Side-chain swaps in a minibinder against thioredoxin-dependent peroxiredoxin

A tryptophan lies on one strand of the binding site on thioredoxin-dependent peroxiredoxin, an enzyme that reduces peroxides. Around it are further strands, loops and short stretches of helix, which face a helical minibinder of 66 residues.

Target: MINSSEELEVGQEAPDFTLTDATGATRTLSELRGTPAIVYFYPAAFTPGCTTEACDFRDNLGAFQSAGYVVLGISPDPASRLAEFADAEQLSFPLLSDEDAATAKAWGAWGQKTVNGRTFDGVIRSTIVVDAEGVVSAVEYNVDPNGHVARLREALAVGSGGSE

Starting binder: SLIDKLLDIFEKMRRNFRAYLKEFIKVARELAKQGMKEEVEDILKYVGQFFDDSEMKEIFDEYDKQ

Predicted structure:
Amino acid sequence: MINSSEELEVGQEAPDFTLTDATGATRTLSELRGTPAIVYFYPAAFTPGCTTEACDFRDNLGAFQSAGYVVLGISPDPASRLAEFADAEQLSFPLLSDEDAATAKAWGAWGQKTVNGRTFDGVIRSTIVVDAEGVVSAVEYNVDPNGHVARLREALAVGSGGSE
Amino acid sequence: SLIDKLLDIFEKMRRNFRAYLKEFIKVARELAKQGMKEEVEDILKYVGQFFDDSEMKEIFDEYDKQ
């Protein structure tokens, strides 16, 4: 029996994925061996929390890159909506389309939500760091998007903002 | 079918939420009128897996008005 939605643990191999980015290109996690990756999951482009988080990653991208990281954002939005989001907010890191939420489920970024008294599962804001060998090195689930990127930089010992 | 139509509109809403919301609600209400209220609720919960809470609140608010 396969149970999706279990949180990943530090030390395990991150599940692989191949997803389409906002430009229409495919991105495969296992092709990034040699480069650590910050993989974050968010519910929907253009909403306030998701925009705050994406813009904070944008504003700190140089610092993460100087520390050797690639930043990847994953949501169930179609690639065309991600392209509009990237254009509107000037996002220069890859946004990946997980339309069936299969990657979110495999990565434990999936959990229960309640809206207007209805309970259902959906994408949970999460950040998972994968080292250069494809192993999970940090996890954060149920992320508060406000201040998240600053906390992440501190947790990863990413240097002060000498980036543009 | 009307269910197929509803799901087709959902896929369009993923690309442009605002443009297709009215049509989505209209078809959902038509299905409910045809006695398929439980099926519509299941579809709304499925749809909610792919939208932010604020978008789903708007869908539920509009659907619940009648």

Every structure and every change in binding described here is computed, and none is measured. Swaps are always in the binder, and the residues they touch belong to the target. Each variant is built from, and compared with, the best design so far, called the incumbent.

1. In K45L+D53G, the old K45 rests against target R118 and F120, while D53 forms a salt bridge with target K113 and touches V115. The variant is predicted to be a poorer binder. L45 keeps the lysine's contacts, but G53 loses the bridge and only grazes V115. Glycine's flexibility may also unsettle helix 4. New contacts with target T47 and P48 do not compensate, and the starting design stays.

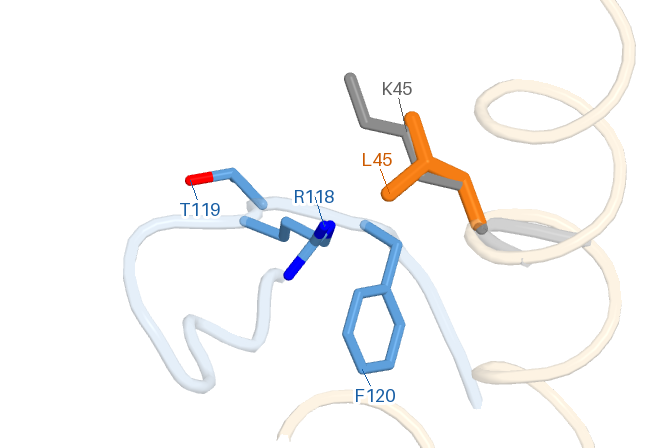
K45L near target R118, T119 and F120, with the old binder laid onto the new pose (old side chain gray, new orange, target blue). These views use one predicted model apiece and draw its polar contacts as dashes; only those that persist from model to model count as bonds in the text.

2. R14K+F17W+E41W+D52I replaces R14, which hydrogen-bonds to the backbone of target P76 and E99; F17, which grazes R81; E41, which pairs with R118; and D52, which lies against T47. Once these swaps are introduced, the predicted interaction weakens sharply. No reliable placement is found, so new contacts cannot be read. Losing the acid opposite R118 is one plausible cause.

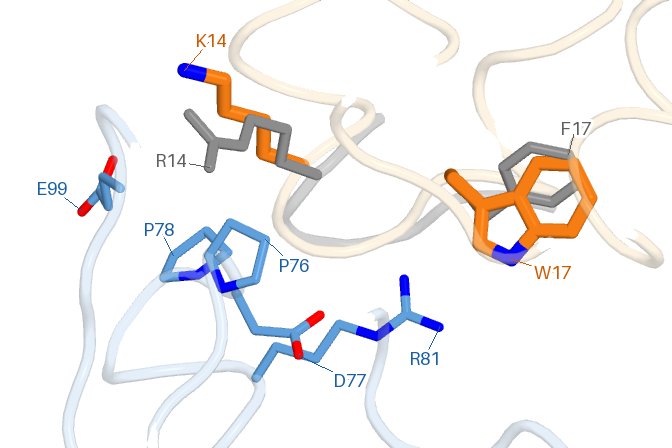
R14K and F17W, laid onto the earlier pose, near target P76, P78, R81 and E99.

3. The binder is altered by K45E+F50Y+E55Q+D64S. Besides K45, this affects F50, which sits against target P76 and D100; E55, which brushes A44 and T47; and D64, another salt-bridge partner of R118. Its modelled grip is greatly loosened, and its position becomes uncertain. Serine cannot replace the charge of D64, although any of the swaps could contribute.

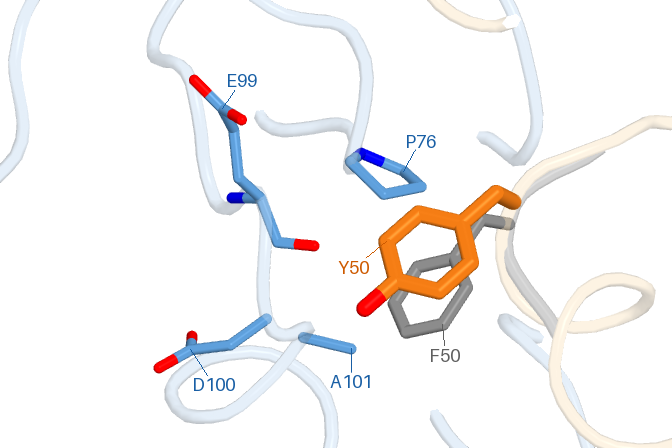
F50Y, laid onto the earlier pose, near target P76, E99, D100 and A101.

4. R15Q+E55Q+K57Y changes R15, which leans on target P78, along with E55 and K57, the latter just reaching V115 and N116. These swaps are predicted to make the design bind worse. Q15 adds hydrogen bonds to target S80 and R81, Q55 settles against T47, and Y57 against V115 and N116. However, binder K45 leaves R118 and binder D61 loses its hydrogen bond to N116, which may outweigh the gains.

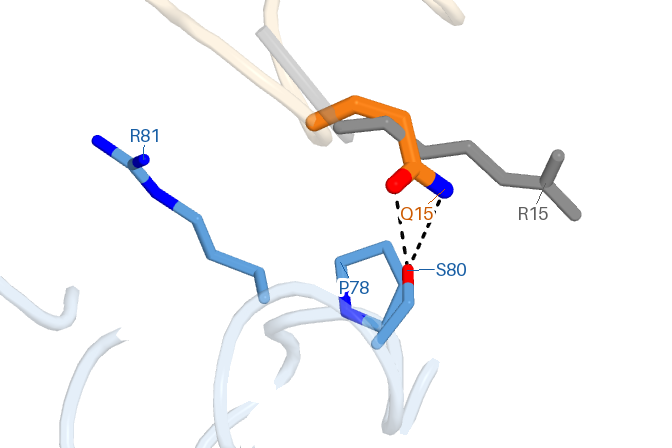
R15Q beside target P78, S80 and R81.

5. F17M+E55L+K57P replaces residues that touch the target only lightly: F17 at R81, E55 at A44 and T47, and K57 at V115 and N116. Under this variant, interaction is expected to be strongly disfavoured. No dependable complex emerges, and the loss of such light contacts hardly explains why. Proline lacks a backbone NH and may distort helix 4 at position 57.

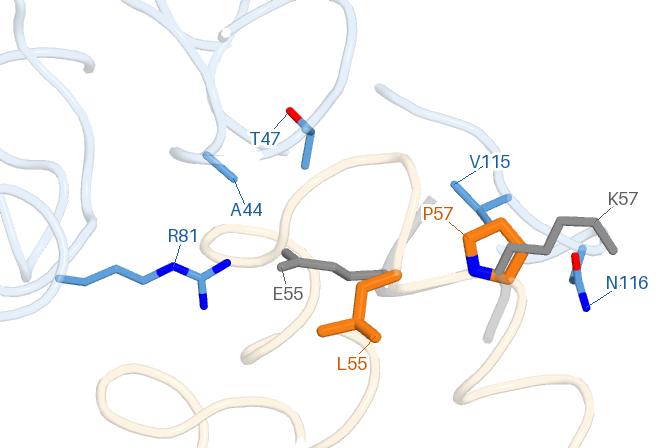
E55L and K57P, laid onto the earlier pose, near target A44, T47, V115 and N116.

6. R14K+V27L+F60Y+D64E changes R14 and D64 again, together with V27, which has no steady target contact, and F60, which covers target V115, N116, R118 and F120. The variant behaves in the prediction as a severely compromised binder. Its placement is unresolved. The swaps are chemically mild, but an added hydroxyl at 60 or a longer acid at 64 may fit poorly around R118.

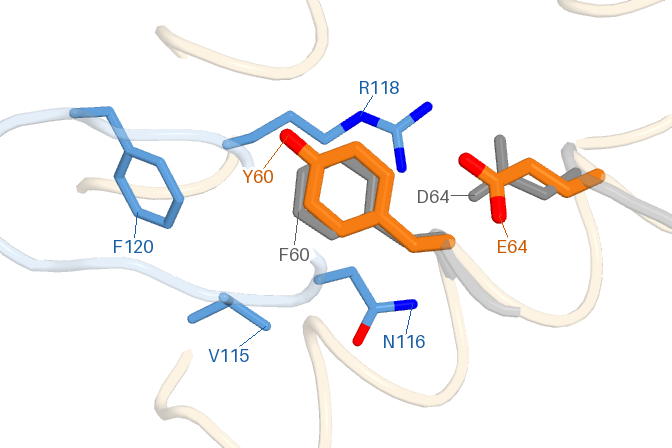
F60Y and D64E, laid onto the earlier pose, near target V115, N116, R118 and F120.

7. K45H+E55L+M56Q+D61T again changes K45 and E55, plus M56, which grazes target V115 and F120, and D61, which hydrogen-bonds to N116. With these swaps in place, the computed interaction weakens greatly. There is no trustworthy structure to inspect. Glutamine may be too polar for the V115 and F120 surface, and threonine may serve N116 less well than aspartate.

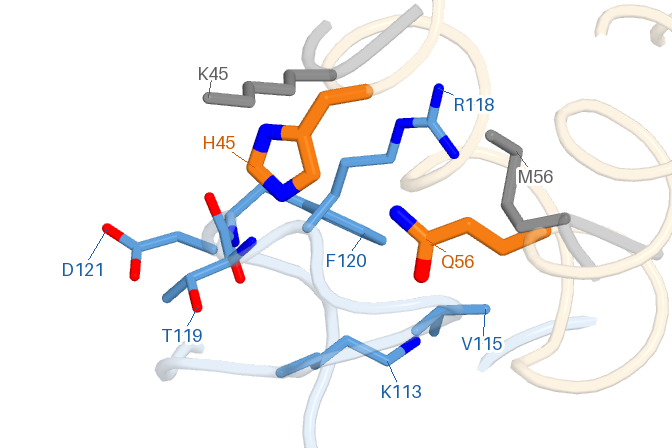
K45H and M56Q, laid onto the earlier pose, near target K113, V115, R118 and F120.

8. The binder is altered by R14L+R15Y+F51Y. Both arginines rest on target P78, R14 also bonds to the backbone of P76 and E99, and F51 skims A44 and K113. The predicted grip is tightened, and this variant becomes the incumbent. Y15 lies against target F46, R81 and E84, hydrogen-bonding to the last two, while the L14 backbone bonds to R81. Y51 meets T47 and P48 and bonds to K113 through its backbone. Binder F17 and M56 gain contact with P48 and V115 respectively, though D53 loses its salt bridge. Tyrosine probably suits this mixed surface by offering both a ring and a hydroxyl, but no swap is tested alone.

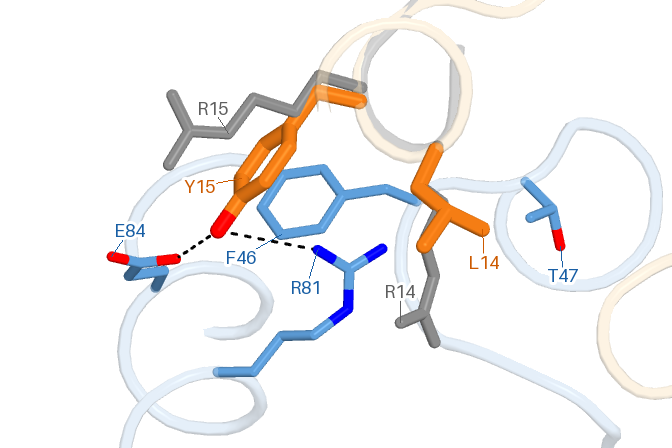
R14L and R15Y near target F46, T47, R81 and E84, with the old binder laid onto the new pose.

9. In E38K+Q49R, the old E38 has no steady target contact, and Q49 now only brushes target P43, F120 and D121. The pair is predicted to make the design bind better, and is carried forward. K38 stays clear of the target, and R49 adds just a faint touch on W110, so the contacts do not explain the gain. Extra positive charge may suit an acidic target.

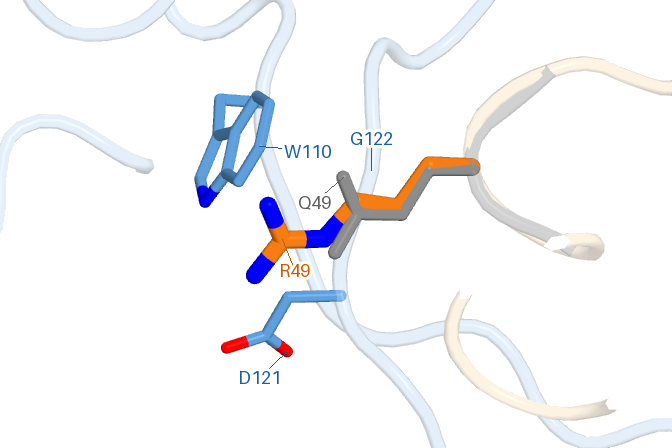
Q49R beside target W110, D121 and G122.

10. F50L+D52E acts where, in the incumbent, F50 rests on target A44 and D52 forms a salt bridge with R125. Under this variant, predicted interaction is heavily disfavoured. Yet L50 still meets A44, and E52 keeps the bridge and reaches P145. Binder D53 regains K113, while K45 leaves R118. These shifts do not account for so large a loss; ring shape or acid length may matter.

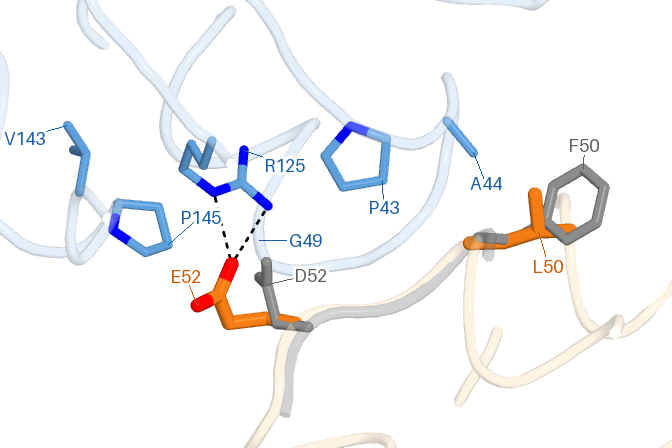
D52E and F50L near target P43, A44, R125 and P145.

11. I9V+R18E changes positions in helices 1 and 2 that make no lasting contact with the target. The variant is predicted to bind about as well as the incumbent, which is retained. Neither new residue engages the target, which probably explains why even a charge reversal is tolerated.

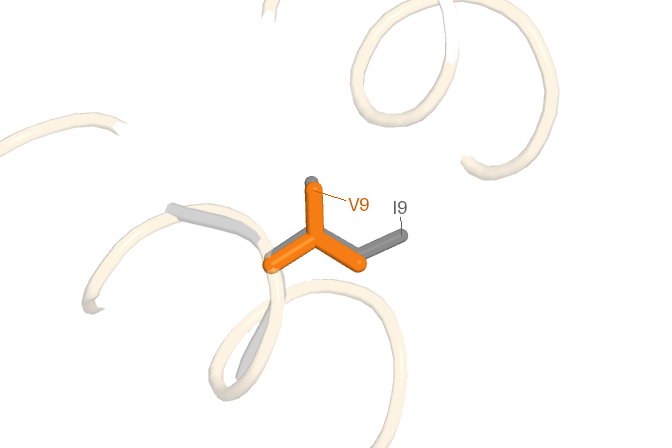
I9V, with no target residue close enough to be drawn.

12. G48R+F60W+Y63K replaces G48, which grazes target K113 and F120; F60, on its patch around V115; and Y63, which brushes R118. Once these swaps are introduced, the modelled interaction weakens drastically. The binder cannot be placed with confidence. Added bulk at 48 and 60 may crowd the interface, and the new positive charges may be repelled by K113 and R118.

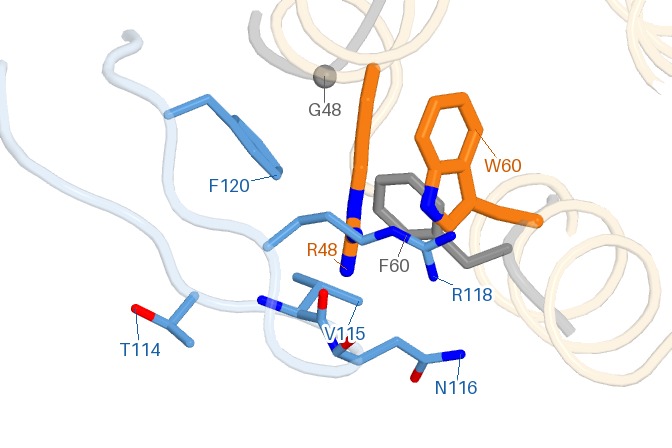
F60W and G48R, laid onto the earlier pose, near target T114, V115, R118 and F120.

13. The binder is altered by K26R+K33R+D53P+F60L. Neither lysine steadily touches the target, D53 rests on target V115, and F60 spans V115, N116, R118 and F120. The computed grip is tightened, and all four swaps pass to the new incumbent. The arginines stay out of contact, P53 lies against K113, and L60 keeps the old patch except N116. Binder E55 gains a hydrogen bond to the target's G49 backbone and K57 meets V115, while K45 leaves R118 and F120 and Y51 leaves P48. Proline, which is well tolerated at the start of a helix, and the smaller leucine may together seat helix 4 better.

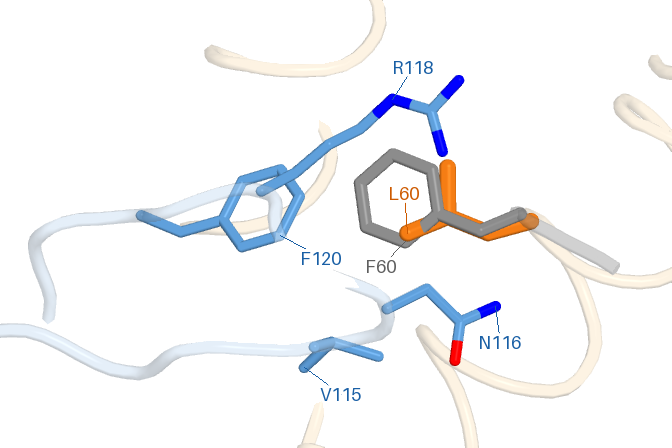
F60L beside target V115, N116, R118 and F120.

14. D52K+P53E+E55M+Y63D changes D52, paired with target R125; P53, against K113; E55, which touches P48 and bonds to the G49 backbone; and Y63, near R118. These swaps are predicted to make the design bind far worse. No convincing arrangement is found. Lysine would face a like charge at R125, and methionine cannot reproduce the glutamate's hydrogen bond, so both are suspects.

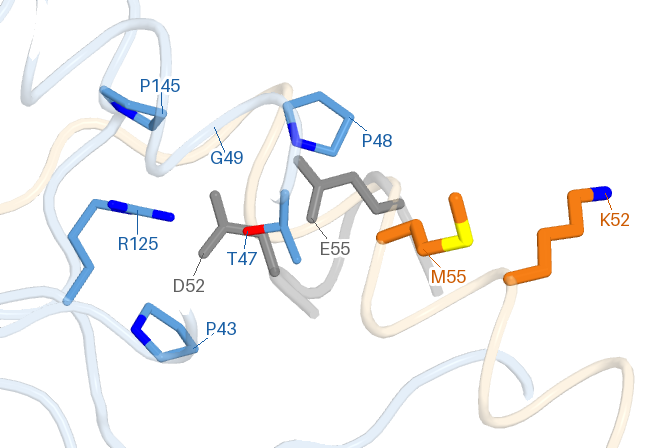
D52K and E55M, laid onto the earlier pose, near target P48, G49, R125 and P145.

15. F50L+D52L returns to the ring on target A44 and the acid paired with R125. Under this variant, interaction is expected to be sharply disfavoured. The binder's position is again uncertain. Leucine cannot form a salt bridge, but variant 10 keeps that bridge and also fares badly, so the shared F50L may be partly responsible.

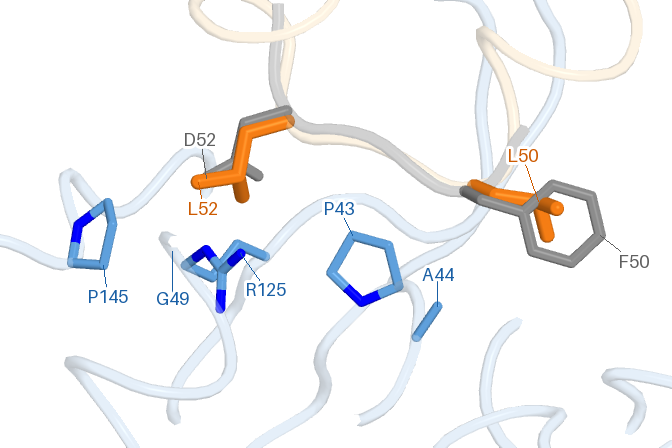
D52L and F50L, laid onto the earlier pose, near target P43, A44 and R125.

16. F50H+L60F+K65A replaces F50 on target A44, L60 on V115, R118 and F120, and K65, which has no steady contact. The variant behaves as a weaker binder in the prediction and is set aside. H50 keeps A44 and adds a backbone hydrogen bond to T47, F60 regains N116, and binder R49 bonds to the D121 backbone. However, binder G48, Y51 and P53 all lose their hold on target K113, perhaps because the larger residue at 60 shifts the fit.

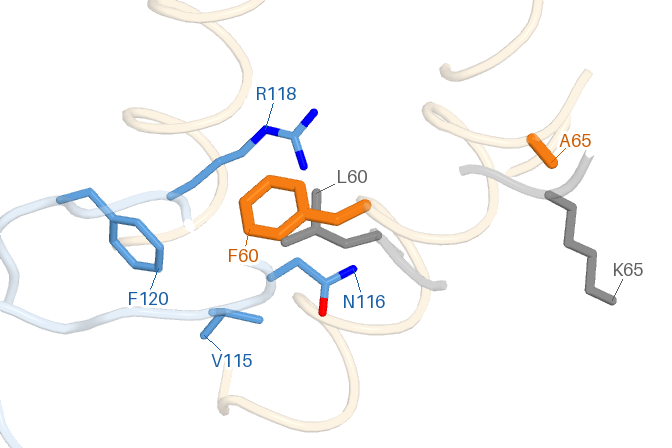
L60F and K65A, with target V115, N116, R118 and F120.

The best design overall is variant 13, which is predicted to bind far better than the start, with a confidently modelled interface. It carries R14L+R15Y+K26R+K33R+E38K+Q49R+F51Y+D53P+F60L.

Final binder: SLIDKLLDIFEKMLYNFRAYLKEFIRVARELARQGMKKEVEDILKYVGRFYDPSEMKEILDEYDKQ

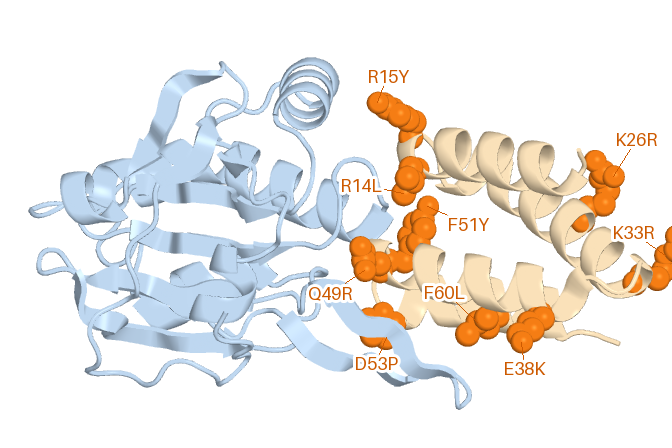
The final complex, with the target pale blue, the binder pale orange and side chains that differ from the start as orange spheres.

Because the swaps come in groups, the preferences of single positions remain inferences. The predictions favour acids at binder 41 and 64 for target R118 and at 52 for R125, with D61 bonding to N116 and E55 to the G49 backbone. Target V115 and F120 appear to suit moderate nonpolar side chains, namely M56 and L60. Target K113 is held by the backbone at binder 48 and 51 and by proline at 53. Aromatic binder residues cover the rest: Y15 on F46, R81 and E84, F17 on P48, F50 on A44 and Y51 on T47, with the L14 backbone also bonding to R81.

The predictions disfavour variants that replace F50 or those acids, even conservatively, or that put bulk at 48, a ring larger than phenylalanine at 60, glycine at 53 or proline at 57. New contacts alone do not ensure better predicted binding, especially when existing ones around target K113, N116 and R118 are lost.